# Reading a Binding Site: A Helical Minibinder on an Adhesin-Like Domain

One aspartate stands out on this target site: it is the only acidic side chain in a surface made mostly of aromatic, aliphatic and small polar residues. A binder that covers this surface has to satisfy that charge and also fit the greasy ground around it.

The target is a surface-adhesin protein E-like domain-containing protein from Burkholderiaceae. The binder is an 87-residue, largely helical minibinder. Every structure and every verdict on binding below is computed; none comes from an experiment.

Target sequence: MRTRNIIGALVVGTSLVAAPAAQAEWIPVQNNYSFNSEHIGIDGPMRAVFVRLDKHGTQGGKRYAYVVFRWQVDCTNWTVDVLSIAKYDANGNMVDSSTAPVGYHQPIQLFPETNGDALAKRVCAISSQKDFP

Starting binder sequence: LILLLLEEDDDDDDLEEVEEEIEELKQLYKFLKDLLAGADDMGFSEKAKEEIKKNKKLVKKEIKRLKKVRKKLKKKKKKKKKKKKKK

Modelled complex:
Amino acid sequence: MRTRNIIGALVVGTSLVAAPAAQAEWIPVQNNYSFNSEHIGIDGPMRAVFVRLDKHGTQGGKRYAYVVFRWQVDCTNWTVDVLSIAKYDANGNMVDSSTAPVGYHQPIQLFPETNGDALAKRVCAISSQKDFP
Amino acid sequence: LILLLLEEDDDDDDLEEVEEEIEELKQLYKFLKDLLAGADDMGFSEKAKEEIKKNKKLVKKEIKRLKKVRKKLKKKKKKKKKKKKKK
Repeated sequence: MRTRNIIGALVVGTSLVAAPAAQAEWIPVQNNYSFNSEHIGIDGPMRAVFVRLDKHGTQGGKRYAYVVFRWQVDCTNWTVDVLSIAKYDANGNMVDSSTAPVGYHQPIQLFPETNGDALAKRVCAISSQKDFP
Repeated sequence: LILLLLEEDDDDDDLEEVEEEIEELKQLYKFLKDLLAGADDMGFSEKAKEEIKKNKKLVKKEIKRLKKVRKKLKKKKKKKKKKKKKK
């Protein structure tokens, strides 16, 4: 069986390299903040995005290594509405979470030179899902 | 209030609604607590932090109020069961 030859290995390595689509990409912004290239909600001036903060802490005696938020950014009014907060350990296991109840809104004005402003500038530049591979 | 007498299951529905609202407000209280804990890192203004603190306090007050309502509804339900058993 000649199907084991080196040519097959090279093709497998090239052909079966999971497209980056099999890996959710955390796009860095600043100060250990990043946003996810996937699951971006776009509705007129509104952008819903997963945001990650790499920051260690403890919650109820359990250590966490990073926090993931669901943000809804209003690109017209320059506000953020945080929808959920989830804390993960270094292995990616969720150790705590909290979610705003349906219909609850706490829009917060974004100010220049803050982490929220920097993230919103990046997220509001997205016009469609085509802007990400 | 004549409708209340005709619909005895309304007391069970009212209790269920109060329990659901308490659970939603507890979820909101935890969310506001977590949001406030991260507020400085996100760059929230002092005005925004004060608003979150105010909302957190109001939610806790409403939870306490609803727990009293729940207690009254449970007593009313017990009295109705005792009256039915005596007949």

The aspartate is the target's Asp96. In the starting model, Lys30 on the binder's first helix forms a salt bridge with it. Nearby, the binder's Asp34 pairs with the target's Lys87, while Phe31 packs on a group that includes the target's Val82, Leu83 and Ile85. Further along the helix, Met42 packs on the target's Phe69, Trp71 and Val82. Phe44, in the loop that follows, packs on the target's Ile108.

Each trial below changes the working design, the best version so far. Try to answer each question before reading on.

## Trial 1: Leu25→Phe

Leu25 sits on the binder's first helix. What does a larger, aromatic side chain do here?

Prediction: the edit is expected to reduce affinity, so the working design stays as it was. Neither Leu25 nor Phe25 has a steady contact with the target. The visible change is elsewhere: the binder's Asp34 loses its salt bridge with the target's Lys87. That lost charge pair may explain the result, though the model does not show how Phe25 would cause it.

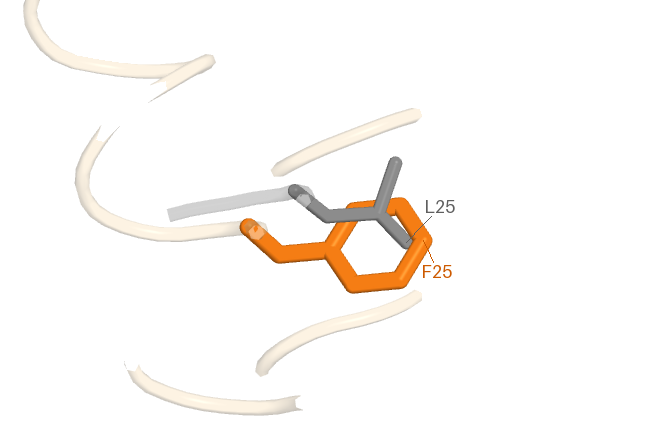
Close-up of Leu25→Phe, with the old side chain gray and the new one orange; no target residue (blue) is close enough to be drawn. Dashes in these pictures mark polar contacts in a single prediction; the text counts only contacts that most of the models share.

## Trial 2: Lys30→Arg/Phe44→Leu

Lys30 is on the first helix and Phe44 in the loop after it. Can one basic residue replace another while the loop's aromatic ring gives way to a smaller aliphatic chain?

Prediction: together these edits are expected to reduce affinity greatly, and the working design is kept. Before them, Lys30 pairs with the target's Asp96 and packs on its Ser98, while Phe44 packs on Ile108. Afterwards the model cannot settle on a binding arrangement, so there are no new contacts to trust. Arginine keeps the positive charge, but the pair cannot show which edit does the harm.

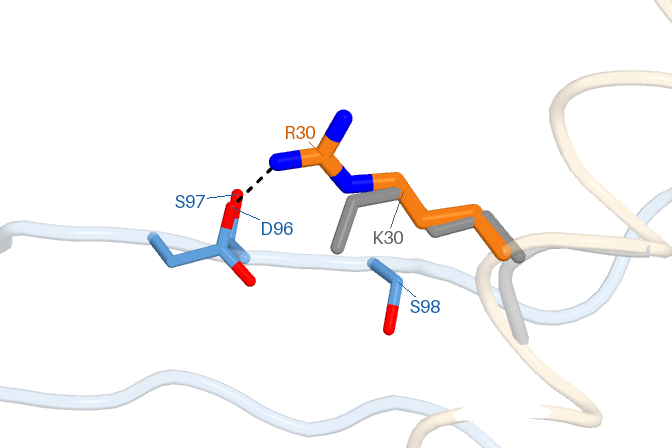
Close-up of Lys30→Arg, with the target's Asp96, Ser97 and Ser98.

## Trial 3: Ser45→Thr

Ser45 lies in the loop after the first helix. What does one extra methyl group do?

Prediction: a reduction in affinity is expected, and the working design does not change. Ser45 only brushes the target's Phe111, whereas Thr45 packs against it. At the same time, the backbone hydrogen bond between the binder's Met42 and the target's Gly116 disappears. One inference is that the bulkier residue gains its contact at the expense of that pairing.

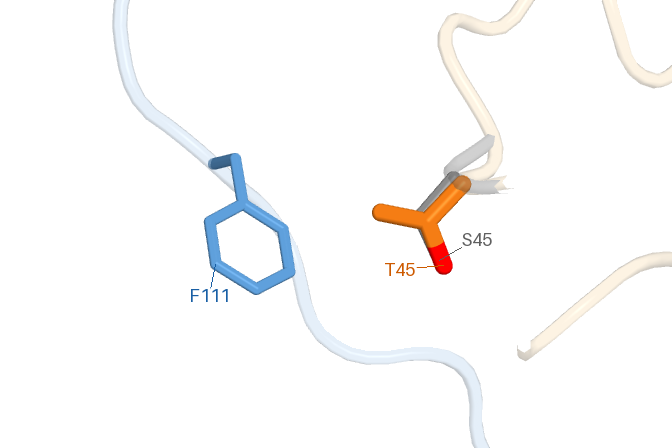
Close-up of Ser45→Thr, with the target's Phe111.

## Trial 4: Lys30→Leu

Here position 30 changes alone. What if its charged side chain becomes a purely hydrophobic one?

Prediction: affinity is expected to fall sharply, so Lys30 remains in the working design. It had a salt bridge with the target's Asp96 and packed on Ser98; with Leu30, no dependable complex is predicted. Leucine carries no charge, so it cannot answer Asp96, which is a likely reason for the loss.

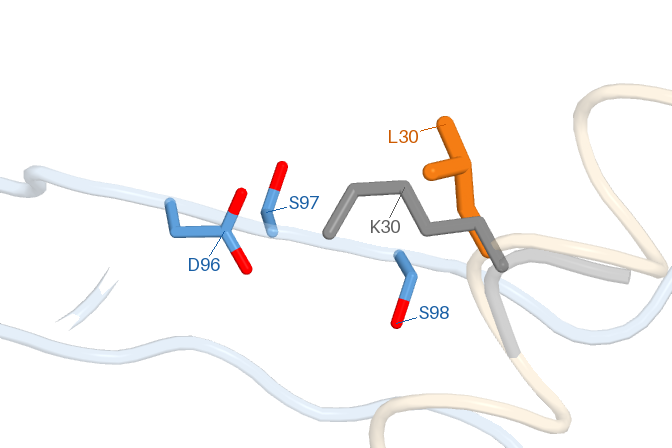
Close-up of Lys30→Leu, with the target's Asp96, Ser97 and Ser98.

## Trial 5: Lys30→Glu

The same helix position now receives the opposite charge. What follows?

Prediction: this too is expected to reduce affinity by a wide margin, and the working design carries on with Lys30. The salt bridge to the target's Asp96 cannot form with glutamate, and again the model finds no binding arrangement it can support. Two negative charges repel, so Glu30 probably suits this spot poorly.

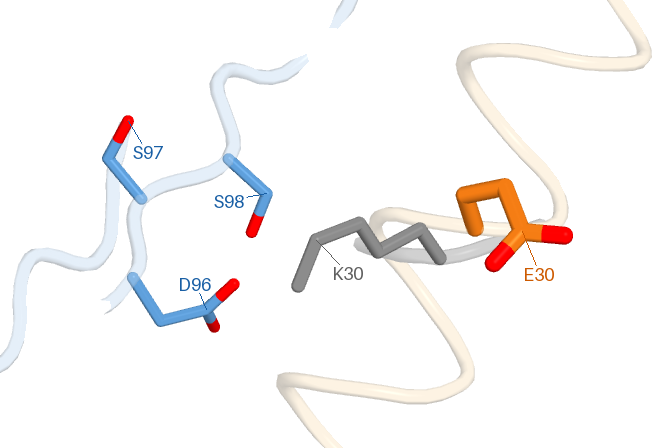
Close-up of Lys30→Glu, with the target's Asp96, Ser97 and Ser98.

## Trial 6: Leu28→Phe/Phe44→Tyr

Leu28 is on the first helix and Phe44 in the following loop. Does the site accept an aromatic ring at 28 and an added hydroxyl at 44?

Prediction: affinity is expected to stay about the same, and the working design is retained. Phe28 still packs on the target's Pro101 and Tyr104, as Leu28 did, and Tyr44 still packs on Ile108. The binder's Met42 loses its contact with Phe69. Both new side chains keep substantial nonpolar surface, which may be why the pair is tolerated.

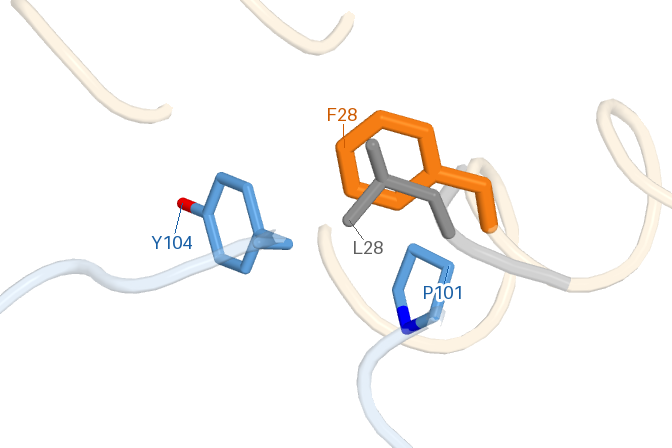
Close-up of Leu28→Phe, with the target's Pro101 and Tyr104.

## Trial 7: Ala48→Ser

Ala48 is on the second helix. Does a small hydroxyl help?

Prediction: no real change in affinity is expected, so the working design keeps Ala48. Alanine sits at the edge of contact with the target's Ile108, and Ser48 packs on it more firmly. A polar hydroxyl has little to offer an aliphatic side chain, which may be why the closer contact brings no gain.

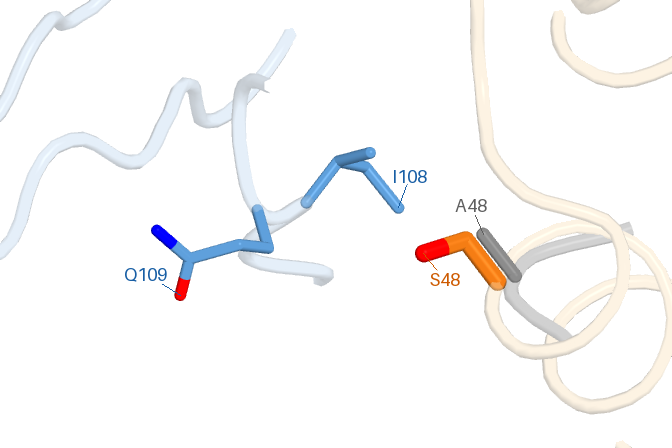
Close-up of Ala48→Ser, with the target's Ile108 and Gln109.

## Trial 8: Asp34→Thr/Met42→Phe

Both positions are on the first helix. What happens when an acid becomes a small neutral residue and a flexible methionine becomes a ring?

Prediction: the combination is expected to reduce affinity severely, and neither edit is carried forward. Asp34 had a salt bridge with the target's Lys87 and a hydrogen bond to Ser98, despite lying close to the like-charged Asp96. Met42 packed on Phe69, Trp71 and Val82. With both changed, the predicted complex is too uncertain to read. Threonine cannot replace the charge pairing, but the blame cannot be divided between the two edits.

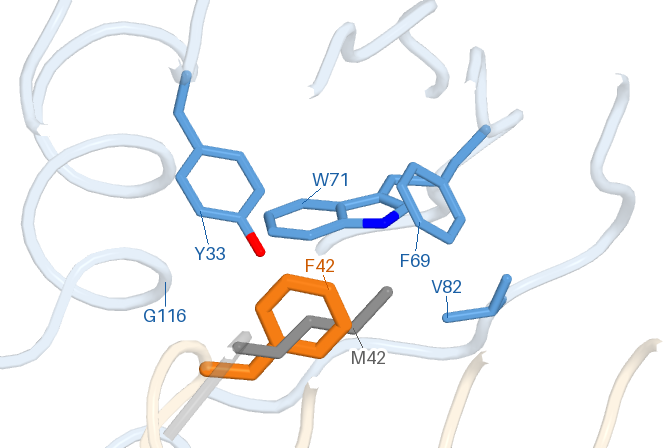
Close-up of Met42→Phe, with the target's Tyr33, Phe69, Trp71, Val82 and Gly116.

## Trial 9: Leu32→Tyr

Leu32 is on the first helix. Would a tyrosine serve better?

Prediction: the edit is expected to reduce affinity, leaving the working design with Leu32. Leucine packs on the target's Tyr104. Tyr32 makes only marginal contact with Tyr104 and Gln106. The larger, more polar side chain seems to fit less closely here, which is a plausible reason for the loss.

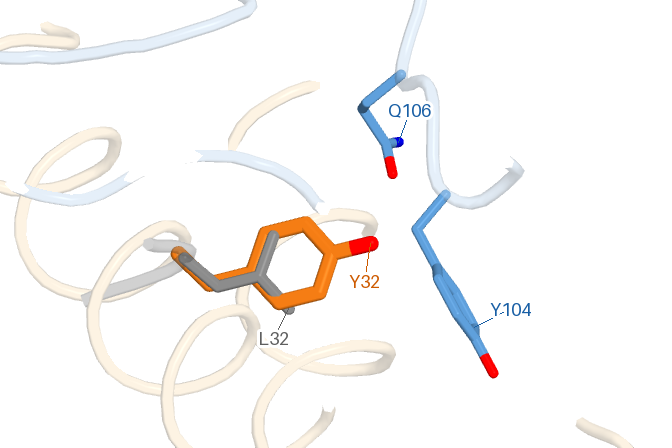
Close-up of Leu32→Tyr, with the target's Tyr104 and Gln106.

## Trial 10: Leu28→Met/Leu32→Gly

Two leucines on the first helix change together. Can methionine and glycine stand in for them?

Prediction: affinity is expected to drop heavily, and the working design keeps both leucines. Met28 holds the target's Pro101 but loses Tyr104, and Gly32 has no steady target contact. Elsewhere, the binder's Asp41 swaps a hydrogen bond with Tyr33 for a salt bridge with Lys55, and Ser45 packs on Phe111. Those gains do not rescue the design. Lost hydrophobic contact with Tyr104 is a reasonable inference, but the two edits are not separated.

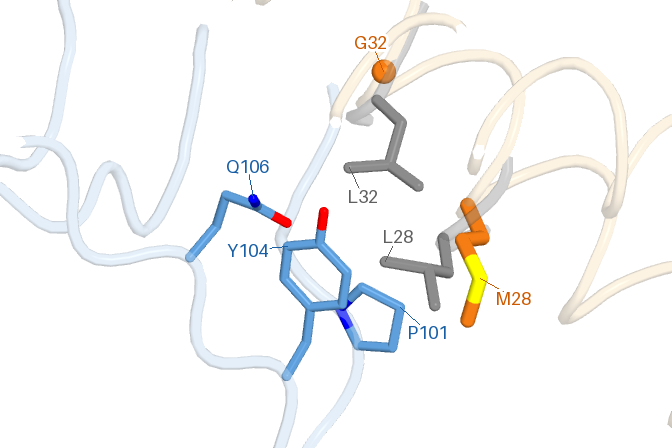
Close-up of Leu28→Met and Leu32→Gly, with the target's Pro101, Tyr104 and Gln106.

## Trial 11: Glu24→Ile

Glu24 is on the first helix. What if this acid becomes a branched aliphatic residue?

Prediction: the edit is expected to enhance affinity, and Ile24 enters the working design. Glu24 merely grazed the target's Pro101; Ile24 packs on it, and the binder's Gln27 now does too. Asp41 again exchanges its hydrogen bond with Tyr33 for a salt bridge with Lys55. A hydrophobic side chain suits proline better than a charged one, which probably contributes.

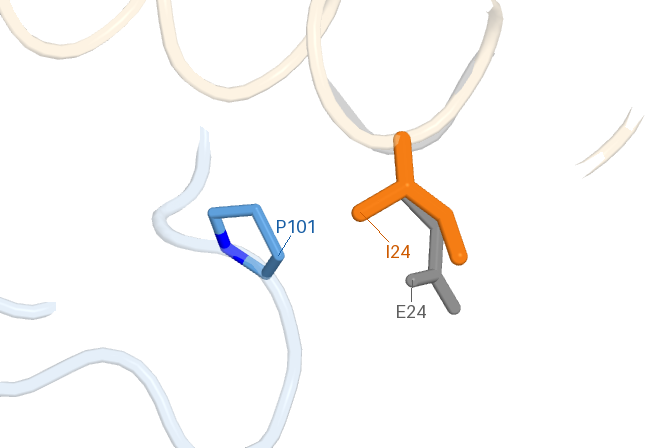
Close-up of Glu24→Ile, with the target's Pro101.

## Trial 12: Leu1→Ser/Val18→Thr

Leu1 is in the loop at the start of the chain, and Val18 is on the first helix. Do more polar residues matter here?

Prediction: affinity is expected to be essentially unchanged, so the working design stays put. None of the old or new side chains has a steady contact with the target, which fits the flat result.

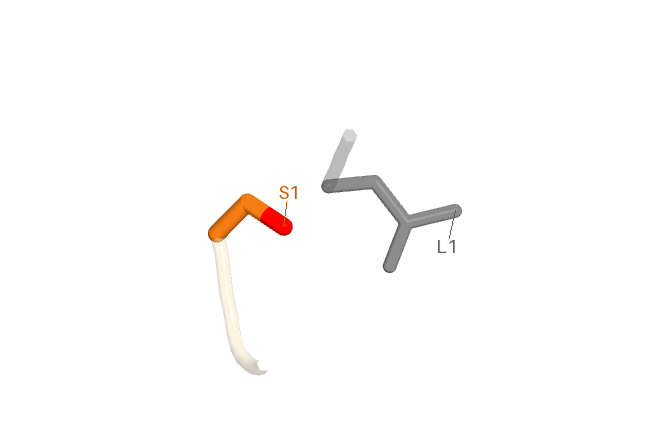
Close-up of Leu1→Ser; no target residue is close enough to be drawn.

## Trial 13: Leu35→Val

Leu35 is on the first helix. Is a slightly shorter aliphatic side chain enough?

Prediction: little or no effect on affinity is expected, and the working design retains Leu35. Either residue packs on the target's Val82. The binder's Ile52 loses its contact with Gln106, apparently at little cost. The likely reason is that valine preserves the hydrophobic match.

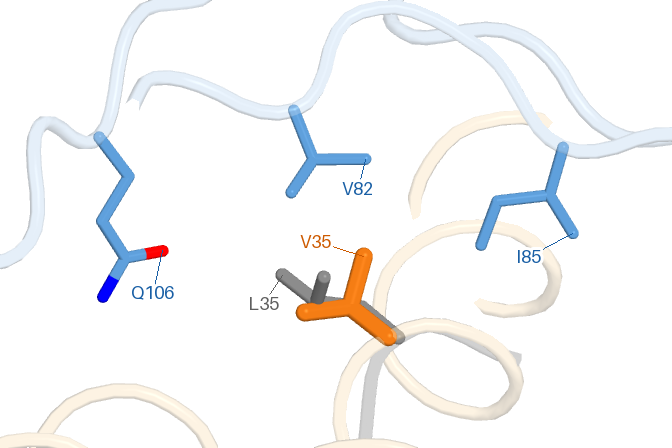
Close-up of Leu35→Val, with the target's Val82, Ile85 and Gln106.

## Trial 14: Met42→Leu

Met42 is near the end of the first helix. Can leucine take over?

Prediction: affinity is expected to hold level, with no change to the working design. Met42 packs on the target's Phe69 and Trp71; Leu42 packs on Tyr33 and Trp71 and keeps the backbone pairing with Gly116. Residue 42's backbone hydrogen bond to Tyr33 is lost, while Asp41 regains one there but gives up its salt bridge with Lys55. These gains and losses may roughly balance.

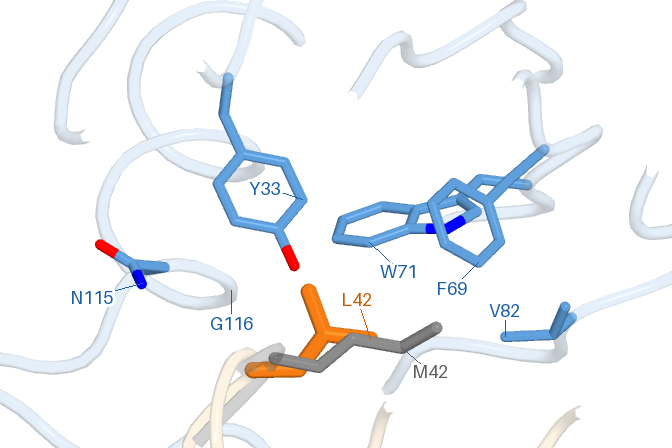
Close-up of Met42→Leu, with the target's Tyr33, Phe69, Trp71, Val82, Asn115 and Gly116.

## Trial 15: Leu1→Ser/Gly38→Phe

Leu1 is at the start of the chain, and Gly38 is on the first helix. What happens when a large ring appears where there was no side chain?

Prediction: together the edits are expected to enhance affinity, and both join the working design. Ser1 touches nothing on the target, as Leu1 did. Phe38 packs on the target's Leu53, Tyr64, Val67, Phe69, Ile85 and Lys87, where Gly38 had no steady contact. On the second helix, Ile52 and Asn55 lose their contacts with Gln106. The contacts point to Phe38 filling a largely hydrophobic patch, although it was not tested alone.

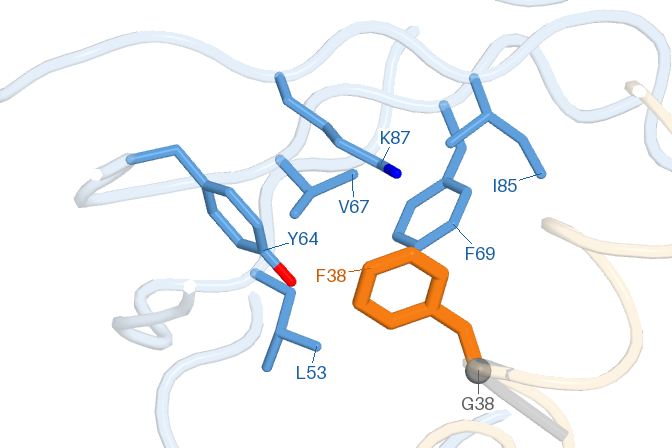
Close-up of Gly38→Phe, with the target's Leu53, Tyr64, Val67, Phe69, Ile85 and Lys87.

## Trial 16: Met42→Asn

Position 42 is tested again, this time with a polar side chain. Does it hold?

Prediction: affinity is expected to be about equal, and Met42 stays in the working design. Asn42 gains a side-chain hydrogen bond to the target's Tyr33 and still packs on Trp71, but it loses Phe69 and Val82. The new polar contact may offset the lost hydrophobic ones.

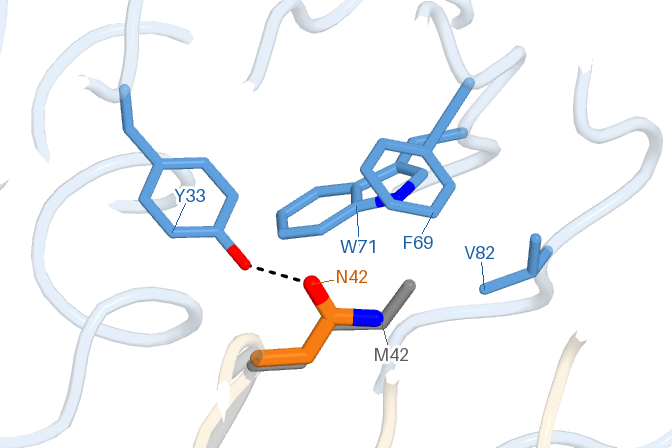
Close-up of Met42→Asn, with the target's Tyr33, Phe69, Trp71 and Val82.

## Trial 17: Lys53→Arg

Lys53 is on the second helix. Does it matter which basic residue sits there?

Prediction: no meaningful shift in affinity is expected, and the working design is unchanged. Neither residue has a steady target contact, and both are positively charged, so a flat result is unsurprising.

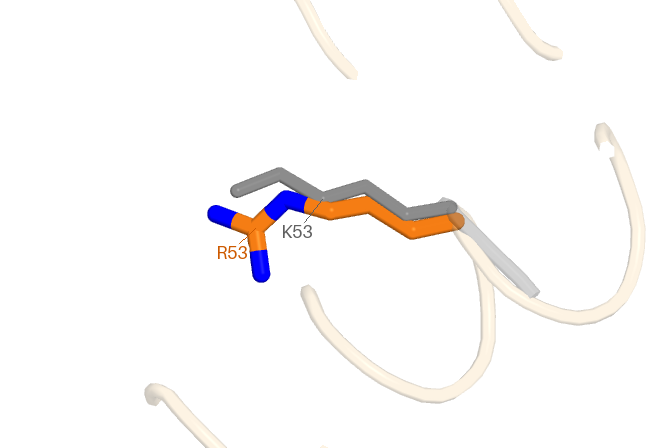
Close-up of Lys53→Arg; no target residue is close enough to be drawn.

## The best design

The overall best is the working design from Trial 15, which carries Glu24→Ile, Leu1→Ser and Gly38→Phe. Its affinity is predicted to be far better than that of the starting design.

Final binder sequence: SILLLLEEDDDDDDLEEVEEEIEILKQLYKFLKDLLAFADDMGFSEKAKEEIKKNKKLVKKEIKRLKKVRKKLKKKKKKKKKKKKKK

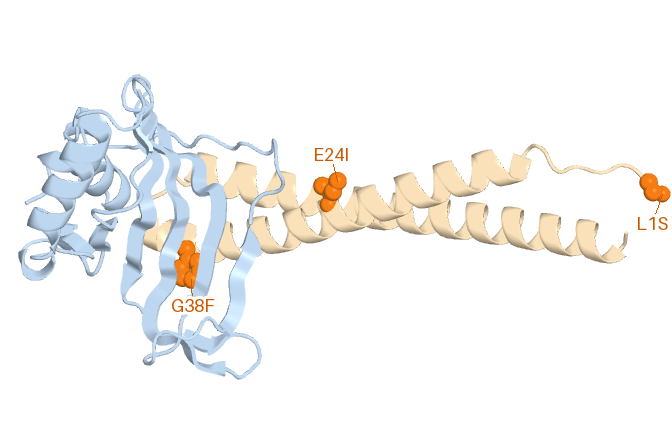
The whole final complex, with the target pale blue, the binder pale orange, and the side chains that differ from the start as orange spheres.

## What this target wants from a binder

The predictions favor one helix that carries most of the interface, with a different chemistry at each stretch.

Near the target's Pro101 and Tyr104, they favor hydrophobic side chains: isoleucine at binder position 24 and leucine at 28 and 32. Phenylalanine at 28 looks tolerable, though it was tried only alongside Phe44→Tyr. Tyrosine at 32 is best avoided, and glycine there is suspect.

At position 30, facing Asp96, the predictions favor lysine. A neutral or acidic replacement is expected to be very costly; arginine remains unresolved. Asp34 appears useful opposite Lys87, but its replacement was never tested alone.

For the patch around Leu53, Tyr64, Val67, Phe69 and Ile85, a large aromatic at position 38 looks favorable, with the caution that Leu1→Ser came with it. Position 35 accepts leucine or valine against Val82. Position 42 is forgiving: methionine, leucine and asparagine are predicted to perform alike, while phenylalanine was tried only in a failing pair.

Finally, the predictions advise against assuming that more bulk or more contact always helps. Phe25 and Thr45 are both expected to weaken binding, and Thr45 does so even while packing on the target.